Client: The target is an ECF-subfamily RNA polymerase sigma-24 subunit from Sphingobacteriaceae: MPDLIDRLQKSDEQAFADIFQAYWKKLFAAAYRRVNDEQLAQDITQEIFMQLWDKRESLNVTTANLEFYLLRSVKNKVINHFNSSQVKQHVLQKVMYRMEEMQDEVHDPKRYRELESFVASEVDRFPQTMKAIFLMRSDQLSIRQIAQNLNLAEQTVKNNITEALNRLRSSLNKKFMDEDLAVLFVAATLLIKH

The starting design is a 79-residue minibinder: MTLDEQILELFAEAARELVRLREVQGIHFSPEAKELQRRLLRAAGRFDRVVGDPDQAEEKRRVIAELREVLAKVRELRQ

Modelled complex:
């Protein structure tokens, strides 16, 4: 009986169908346990099979270790999904939807002035270098422009922006008891429009 | 041919047609092709819940109908 992987490497479509039939349930279950999202688990499962087909000629696996290879691929796809730009885009989309909801709340002039006043007071308490970096970033200067203006390394500017955002997020959450509001306000002032 | 055997043959044919479509579309499946992949897996899950159960003929016929529709649409996209 010809080896299943040898057949697959010769572009045998029935070998692909046999592999799909043998493993789809195990891969889907493994993906679903990790993501608890049916459509995402379906997408991960199908991507693995299509990548198996795409890379069939260069596979360094045997039929004996094929199951291990496929299950490891599930784990890697799940990890990459949560660390990828797709997750970052999903977070940004969530922020944008929450900002649209906040337009009715921010139309309250008192709440908006409270947010602005609170942020201004927190920024005023930043260390002097961090304050300068934050204010220049608020004025839409690039990391490189800020670094040049202050004679700092770009990494130093990035680190200060990260810390400034963390302090603002923490302080807004403590003051308003609303972490989503804190994230949205900081993102609106500094990050989303870039 | 039993309903189970028909369903298994349809899955095998759908898998073969999807790799033929992959050769045409390349590594970036169209949104339509990705949705057909999802329908195939959902049909597989529906069948898995009823495989070997003689009292579930109506659900098996629904799985057959779905697989035939998926197949027809995959073949249409490949054209």
């Amino acid at each position: 009986m010809p080896d299943l992987i040898d057949r697959l490497q010769k572009s045998d479509e029935q070998a692909f169908a046999d592999i799909f039939q043998a493993y789809w349930k195990k891969l889907f279950a493994a993906a679903y346990r990790r993501v608890n999202d049916e459509q995402l688990a379906q997408d991960i499962t199908q991507e693995i099979f299509m990548q198996l087909w795409d890379k069939r000629e260069s596979l360094n696996v045997t039929t004996a270790n094929l199951e291990f290879y496929l299950l490891r691929s599930v784990k890697n796809k799940v990890i990459n999904h949560f660390n990828s730009s797709q997750v970052k885009q999903h977070v940004l989309q969530k922020v944008m939807y929450r900002m649209e909801e906040m337009q009715d709340e921010v139309h309250d002039p008192k709440r908006y002035r409270e947010l602005e006043s609170f942020v201004a007071s927190e920024v005023d308490r930043f260390p002097q270098t961090m304050k300068a970096i934050f204010l220049m970033r608020s004025d839409q200067l690039s990391i490189r422009q800020i670094a040049q203006n202050l004679n700092l390394a770009e990494q130093t500017v990035k680190n200060n922006i990260t810390e400034a955002l963390n302090r603002l997020r923490s302080s807004l959450n403590k003051k308003f008891m609303d972490e989503d509001l804190a994230v949205l306000f900081v993102a609106a002032t500094l990050l989303i429009k870039h | 041919m039993t309903l189970d055997e028909q369903i298994l043959e349809l899955f095998a044919e759908a898998a073969r047609e999807l790799v033929r479509l992959r050769e045409v579309q390349g590594i970036h499946f169209s949104p339509e092709a990705k949705e057909l992949q999802r329908r195939l897996l959902r049909a597989a899950g529906r069948f898995d819940r009823v495989v070997g159960d003689p009292d579930q003929a109506e659900e098996k016929r629904r799985v057959i109908a779905e697989l035939r529709e998926v197949l027809a649409k995959v073949r249409e996209l490949r054209q």

How does it sit?

Consultant: On binder helix 1, A15 and V19 lie against target F16, while R20, R22 and E23 form salt bridges. On helix 2, L40, L41 and A44 cover target F20 and W24, flanked by salt bridges from R38 and D48. These structures, and every effect on binding, are computed predictions rather than measurements.

Client: Binder R20 pairs with target E13, and E23 with target R56 and W53. In what direction, if any, would R20K/E23W move binding?

Consultant: Sharply downward, in the prediction. No reliable pose emerges. Disrupted polar pairing probably matters, though neither change is isolated.

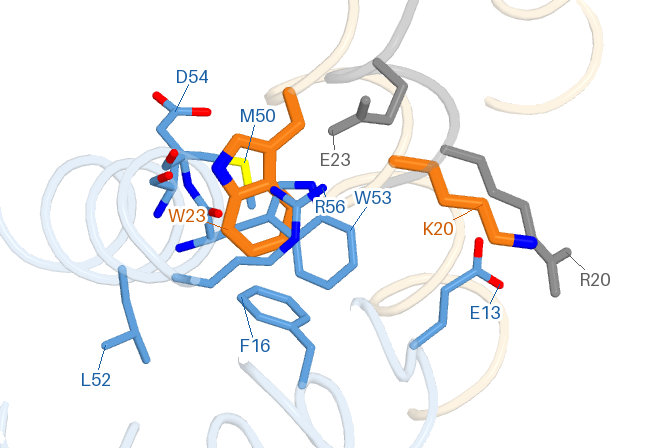
R20K/E23W laid onto the parent's pose near target E13, W53 and R56, with old side chains gray, new ones orange and target residues blue. In every panel, a dashed line is a polar contact in that particular model; a bond that most other predictions lack is treated as absent in the text.

Client: Binder Q37 rests against target Q46, with a backbone hydrogen bond. Is binding lost with Q37R?

Consultant: Yes, predicted binding declines steeply. The binder has no convincing placement, suggesting that this site accommodates a long, charged side chain poorly.

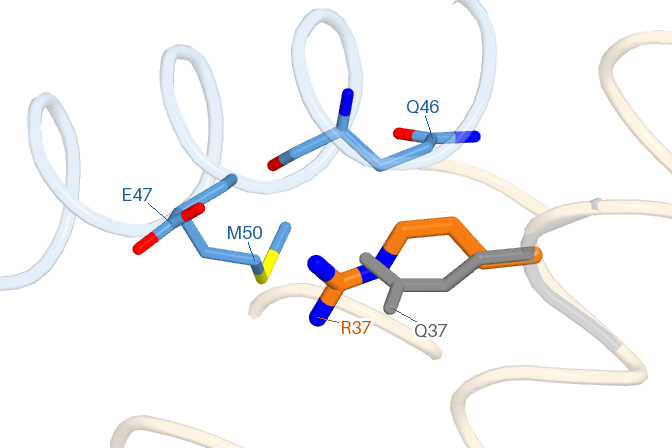
Q37R laid onto the parent's pose near target Q46, E47 and M50.

Client: Would you expect Q37F, replacing that same contact with target Q46, to loosen the hold?

Consultant: No, it tightens the predicted hold, and this design becomes the parent. The ring meets target F20, Q46, F49 and M50, likely filling a largely hydrophobic patch. Binder K34 also reaches target Q46.

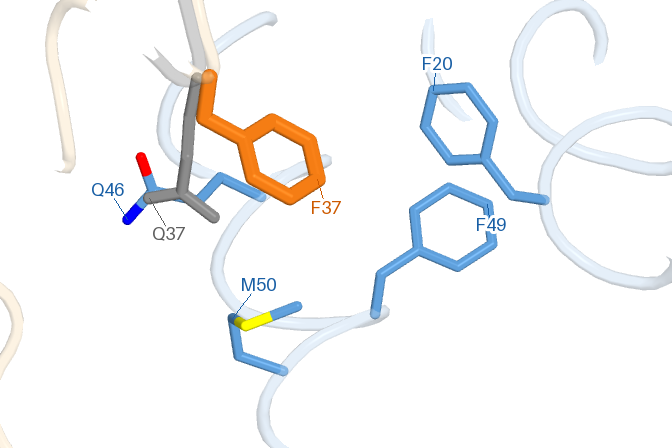
Q37F among target F20, Q46, F49 and M50.

Client: Binder R68, on helix 3, has no lasting target contact. Rate R68E: helps, hurts, or neutral?

Consultant: Neutral, as modelled, so the parent stays. Glutamate makes no lasting contact either, presumably why the charge reversal is tolerated.

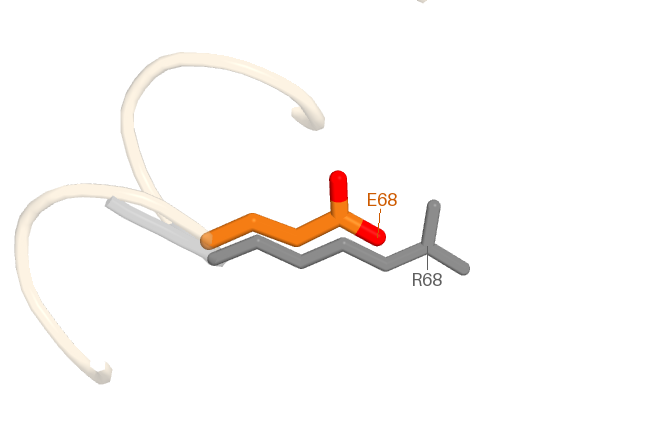
R68E, with no target residue close enough to draw.

Client: Binder V19 nestles against target E13, F16 and W53. Does V19L compromise binding relative to the parent?

Consultant: Yes, predicted binding suffers badly. No dependable pose remains, perhaps because leucine's longer reach fits this spot awkwardly.

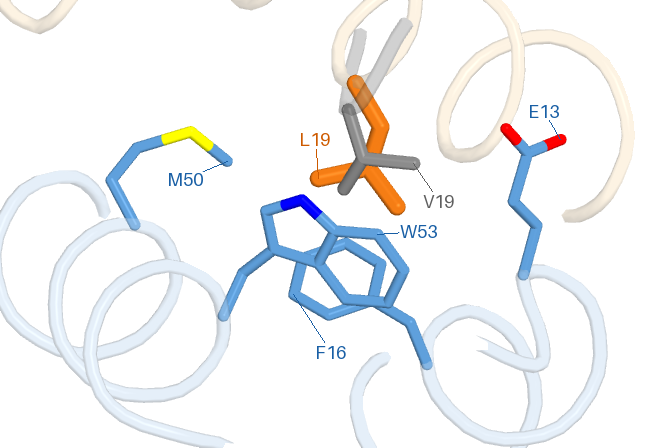
V19L beside target E13, F16, M50 and W53.

Client: Binder L18, on helix 1, makes no consistent target contact. Which way would L18F move binding?

Consultant: Upward, by prediction, making this the parent. F18 only grazes target M50, while binder K34 loses target Q46 and binder F37 loses target F49. These contacts don't explain the gain.

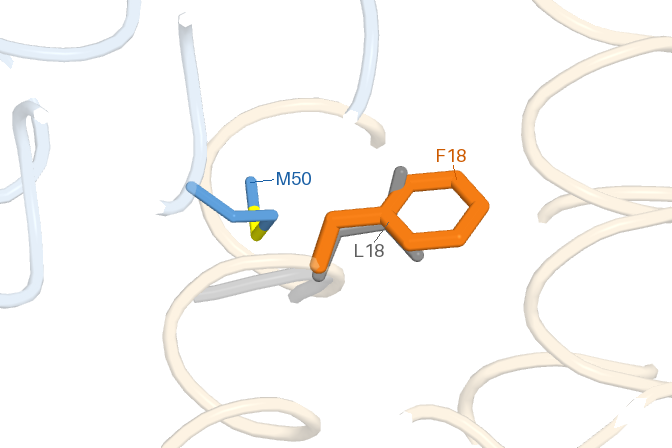
L18F near target M50.

Client: Binder R38 meets target Q42 and D43, and binder D48 meets target W24 and K25. Is binding lost with R38E/D48P?

Consultant: Yes, computed binding falls a long way, with no credible pose. Glutamate may repel target D43, while proline removes the charge facing K25 and may distort helix 2. Either could be responsible.

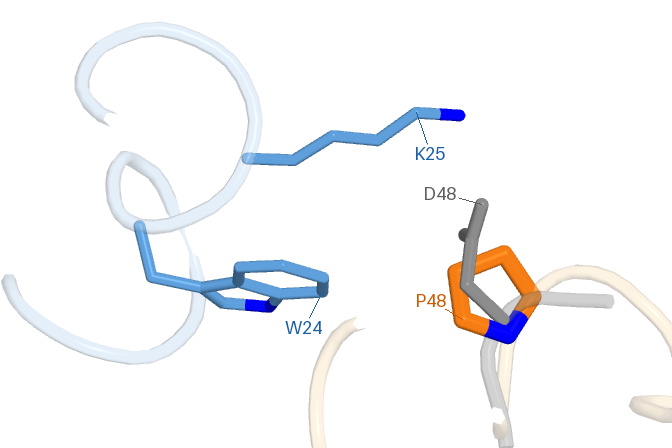
D48P laid onto the parent's pose near target W24 and K25.

Client: Binder F11, on helix 1, brushes target Q21, and loop residue I27 brushes target D54. Would F11E/I27P loosen the hold?

Consultant: No, the modelled hold tightens, and both changes join the parent. Both contacts remain faint and offer no explanation. A more polar surface or a stiffer loop might contribute.

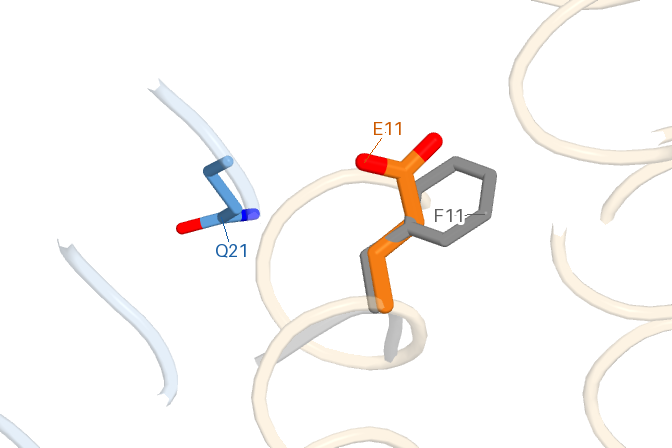
F11E near target Q21.

Client: Binder L8 has a backbone hydrogen bond with target Q21, and A12 skims target Q14, A17 and Q21. Does L8Q/A12R help, hurt, or neither?

Consultant: Neither, in the prediction. Q8 keeps the backbone bond, R12 lies against target A17, and binder R12 and E11 both hydrogen-bond to target Q21. Such bonds may merely replace bonds to water.

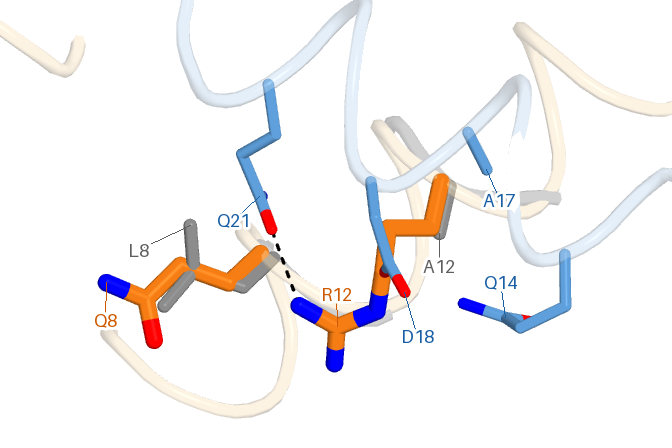
L8Q/A12R beside target Q14, A17, D18 and Q21.

Client: Binder F37 sits against target F20 and Q46. Does F37R compromise binding?

Consultant: Yes, severely, as computed. Arginine here again leaves no trustworthy pose, consistent with a cost for burying charge beside target F20.

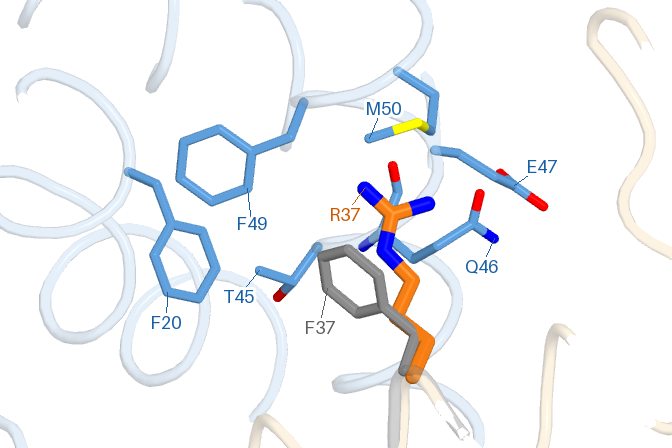
F37R laid onto the parent's pose near target F20, Q46, F49 and M50.

Client: Binder V19 still touches target E13, F16 and W53, and A44 touches target W24. Where would V19L/A44P send binding?

Consultant: Downward, by prediction. L19 adds target M50 and P44 keeps W24, but binder E23 loses its bonds to target W53 and R56, and binder R20 loses its packing against E13. Leucine may displace helix 1, although proline could also strain helix 2.

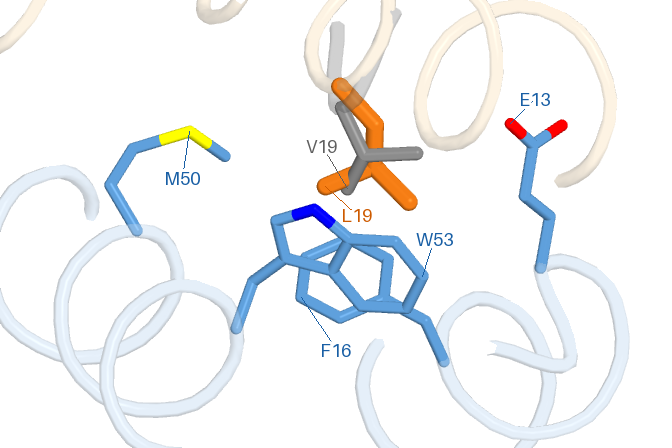
V19L among target E13, F16, M50 and W53.

Client: Binder I7, on helix 1, and E69, on helix 3, lack regular target contacts. Is binding lost with I7V/E69D?

Consultant: No, predicted binding is preserved. Both changes are conservative and stay off the interface, which probably explains it.

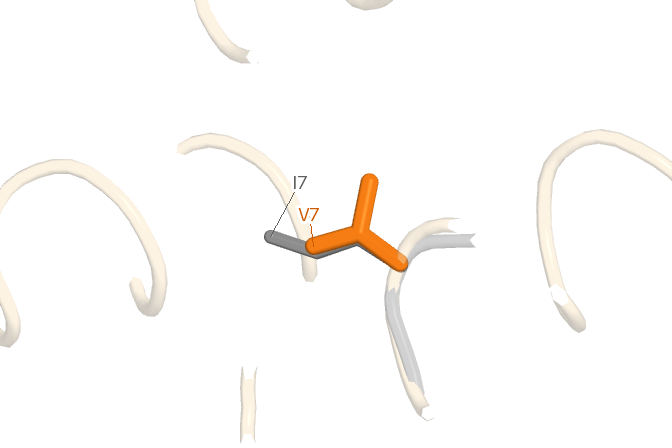
I7V, with no target residue within drawing range.

Client: Binder A12 lightly touches target Q14, A17 and Q21, while L41 presses against target F20, W24, Q42 and T45. Would you expect A12H/L41T to loosen the hold?

Consultant: Yes, the modelled hold loosens. T41 keeps only target F20 and W24, binder D48 loses W24, and binder L8 loses its bond with Q21. Binder H12 and E11 gain hydrogen bonds to target D18 and Q21 respectively, but lost packing plausibly outweighs them.

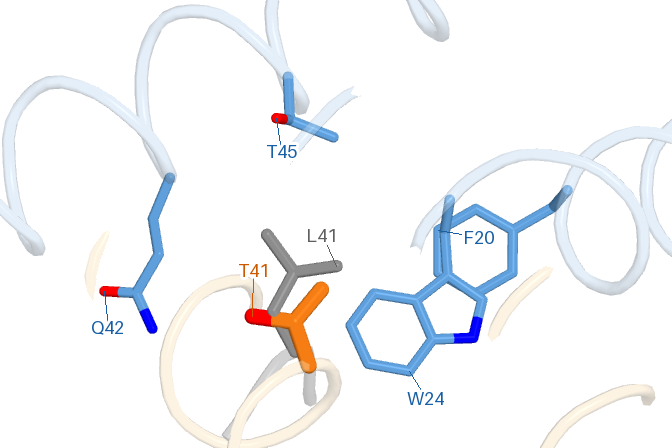
L41T beside target F20, W24, Q42 and T45.

Client: Binder L8 has that backbone bond with target Q21, and K34, on helix 2, just reaches target Q46. How would you rate L8R/K34R?

Consultant: Neutral for predicted binding. Both contacts persist, and the bond at position 8 seems indifferent to the side chain.

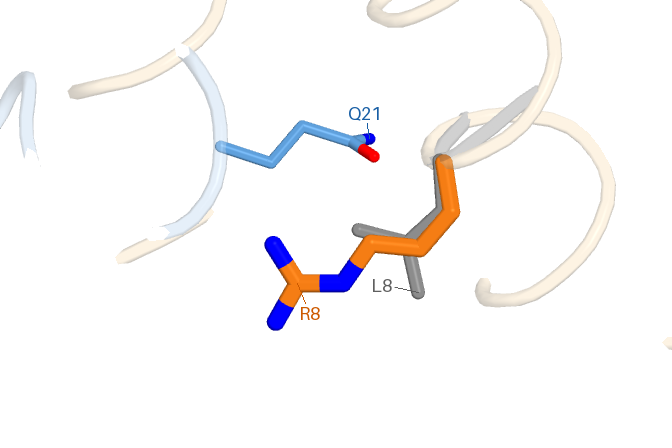
L8R near target Q21.

Client: Binder R22 lies on target M50 and pairs with D54, while binder L41 spans target F20, W24, Q42 and T45. Does R22I/L41V compromise binding?

Consultant: Yes, the predicted loss is large. I22 touches target M50 and W53 without the salt bridge, and V41 retains only W24. Binder P27 settles against target D54, but binder F29 and D48 lose Q46 and W24 respectively. Lost charge pairing and thinner packing may both contribute.

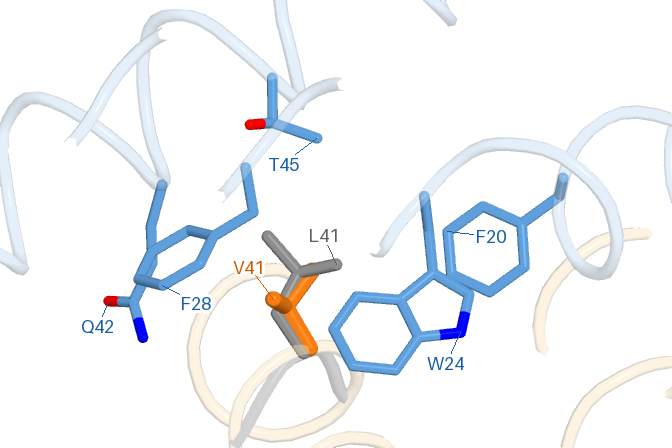
L41V among target F20, W24, F28, Q42 and T45.

Client: Binder G45, on helix 2, grazes target W24. In what direction would G45V move binding?

Consultant: None; predicted binding stays put. Valine makes fuller contact with target W24, so there seems to be room, but little reward for filling it.

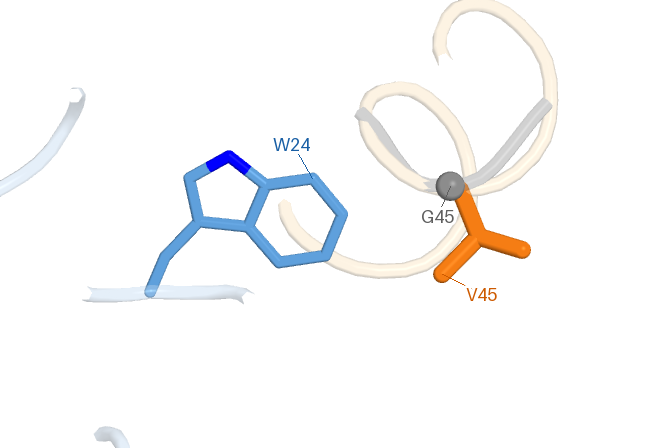
G45V beside target W24.

Client: Binder A12 skims target Q14, A17 and Q21, and V19 meets target E13, F16 and W53. Is binding lost with A12G/V19I?

Consultant: No, it is predicted to hold level, and the parent stays. G12 brushes target A17 and Q21, while I19 keeps valine's contacts and adds M50. Isoleucine branches near the backbone like valine, which may suit this site better than leucine's shape.

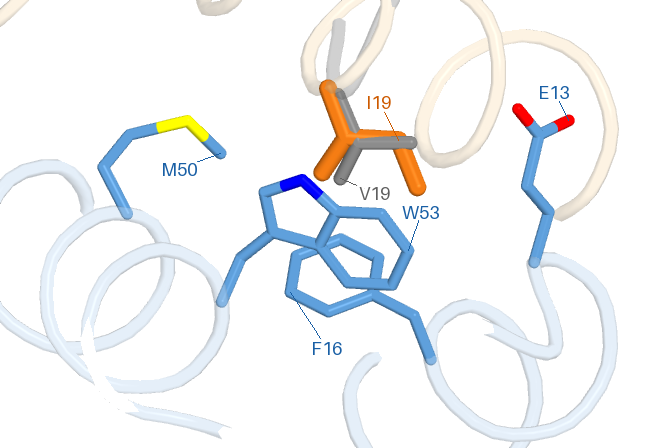
V19I among target E13, F16, M50 and W53.

Client: Which design ranks best overall?

Consultant: The one carrying F11E/L18F/I27P/Q37F, with a confidently modelled interface and predicted binding far above the start: MTLDEQILELEAEAAREFVRLREVQGPHFSPEAKELFRRLLRAAGRFDRVVGDPDQAEEKRRVIAELREVLAKVRELRQ

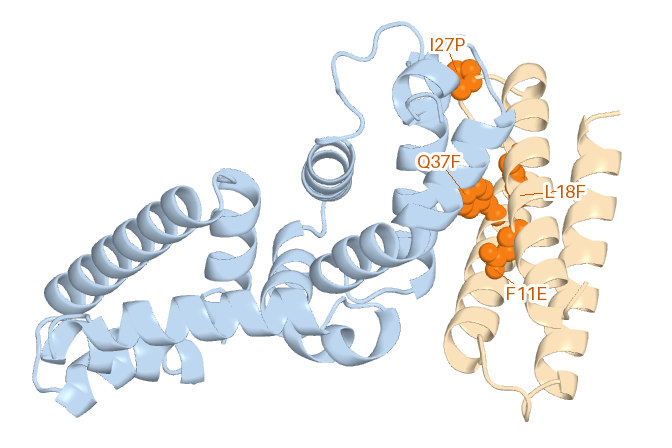
The final complex, target pale blue and binder pale orange, with side chains that differ from the start as orange spheres.

Client: What does this target want from a binder?

Consultant: The predictions favor a hydrophobic center over target F16, F20, W24 and W53: an aromatic ring at binder position 37, valine or isoleucine at 19, and probably leucine at 41, alongside A15, L40 and A44. Around it, they favor keeping binder R20, R22, E23, R38 and D48 opposite target E13, D54, R56, D43 and K25 respectively, though that evidence comes from paired changes. They also favor binder F18 and the E11/P27 combination, for unclear reasons.

They disfavor arginine at 37 and leucine at 19 and, less certainly, smaller residues at 41 and proline within helix 2. Extra polar contacts around target Q21 bring no evident predicted gain.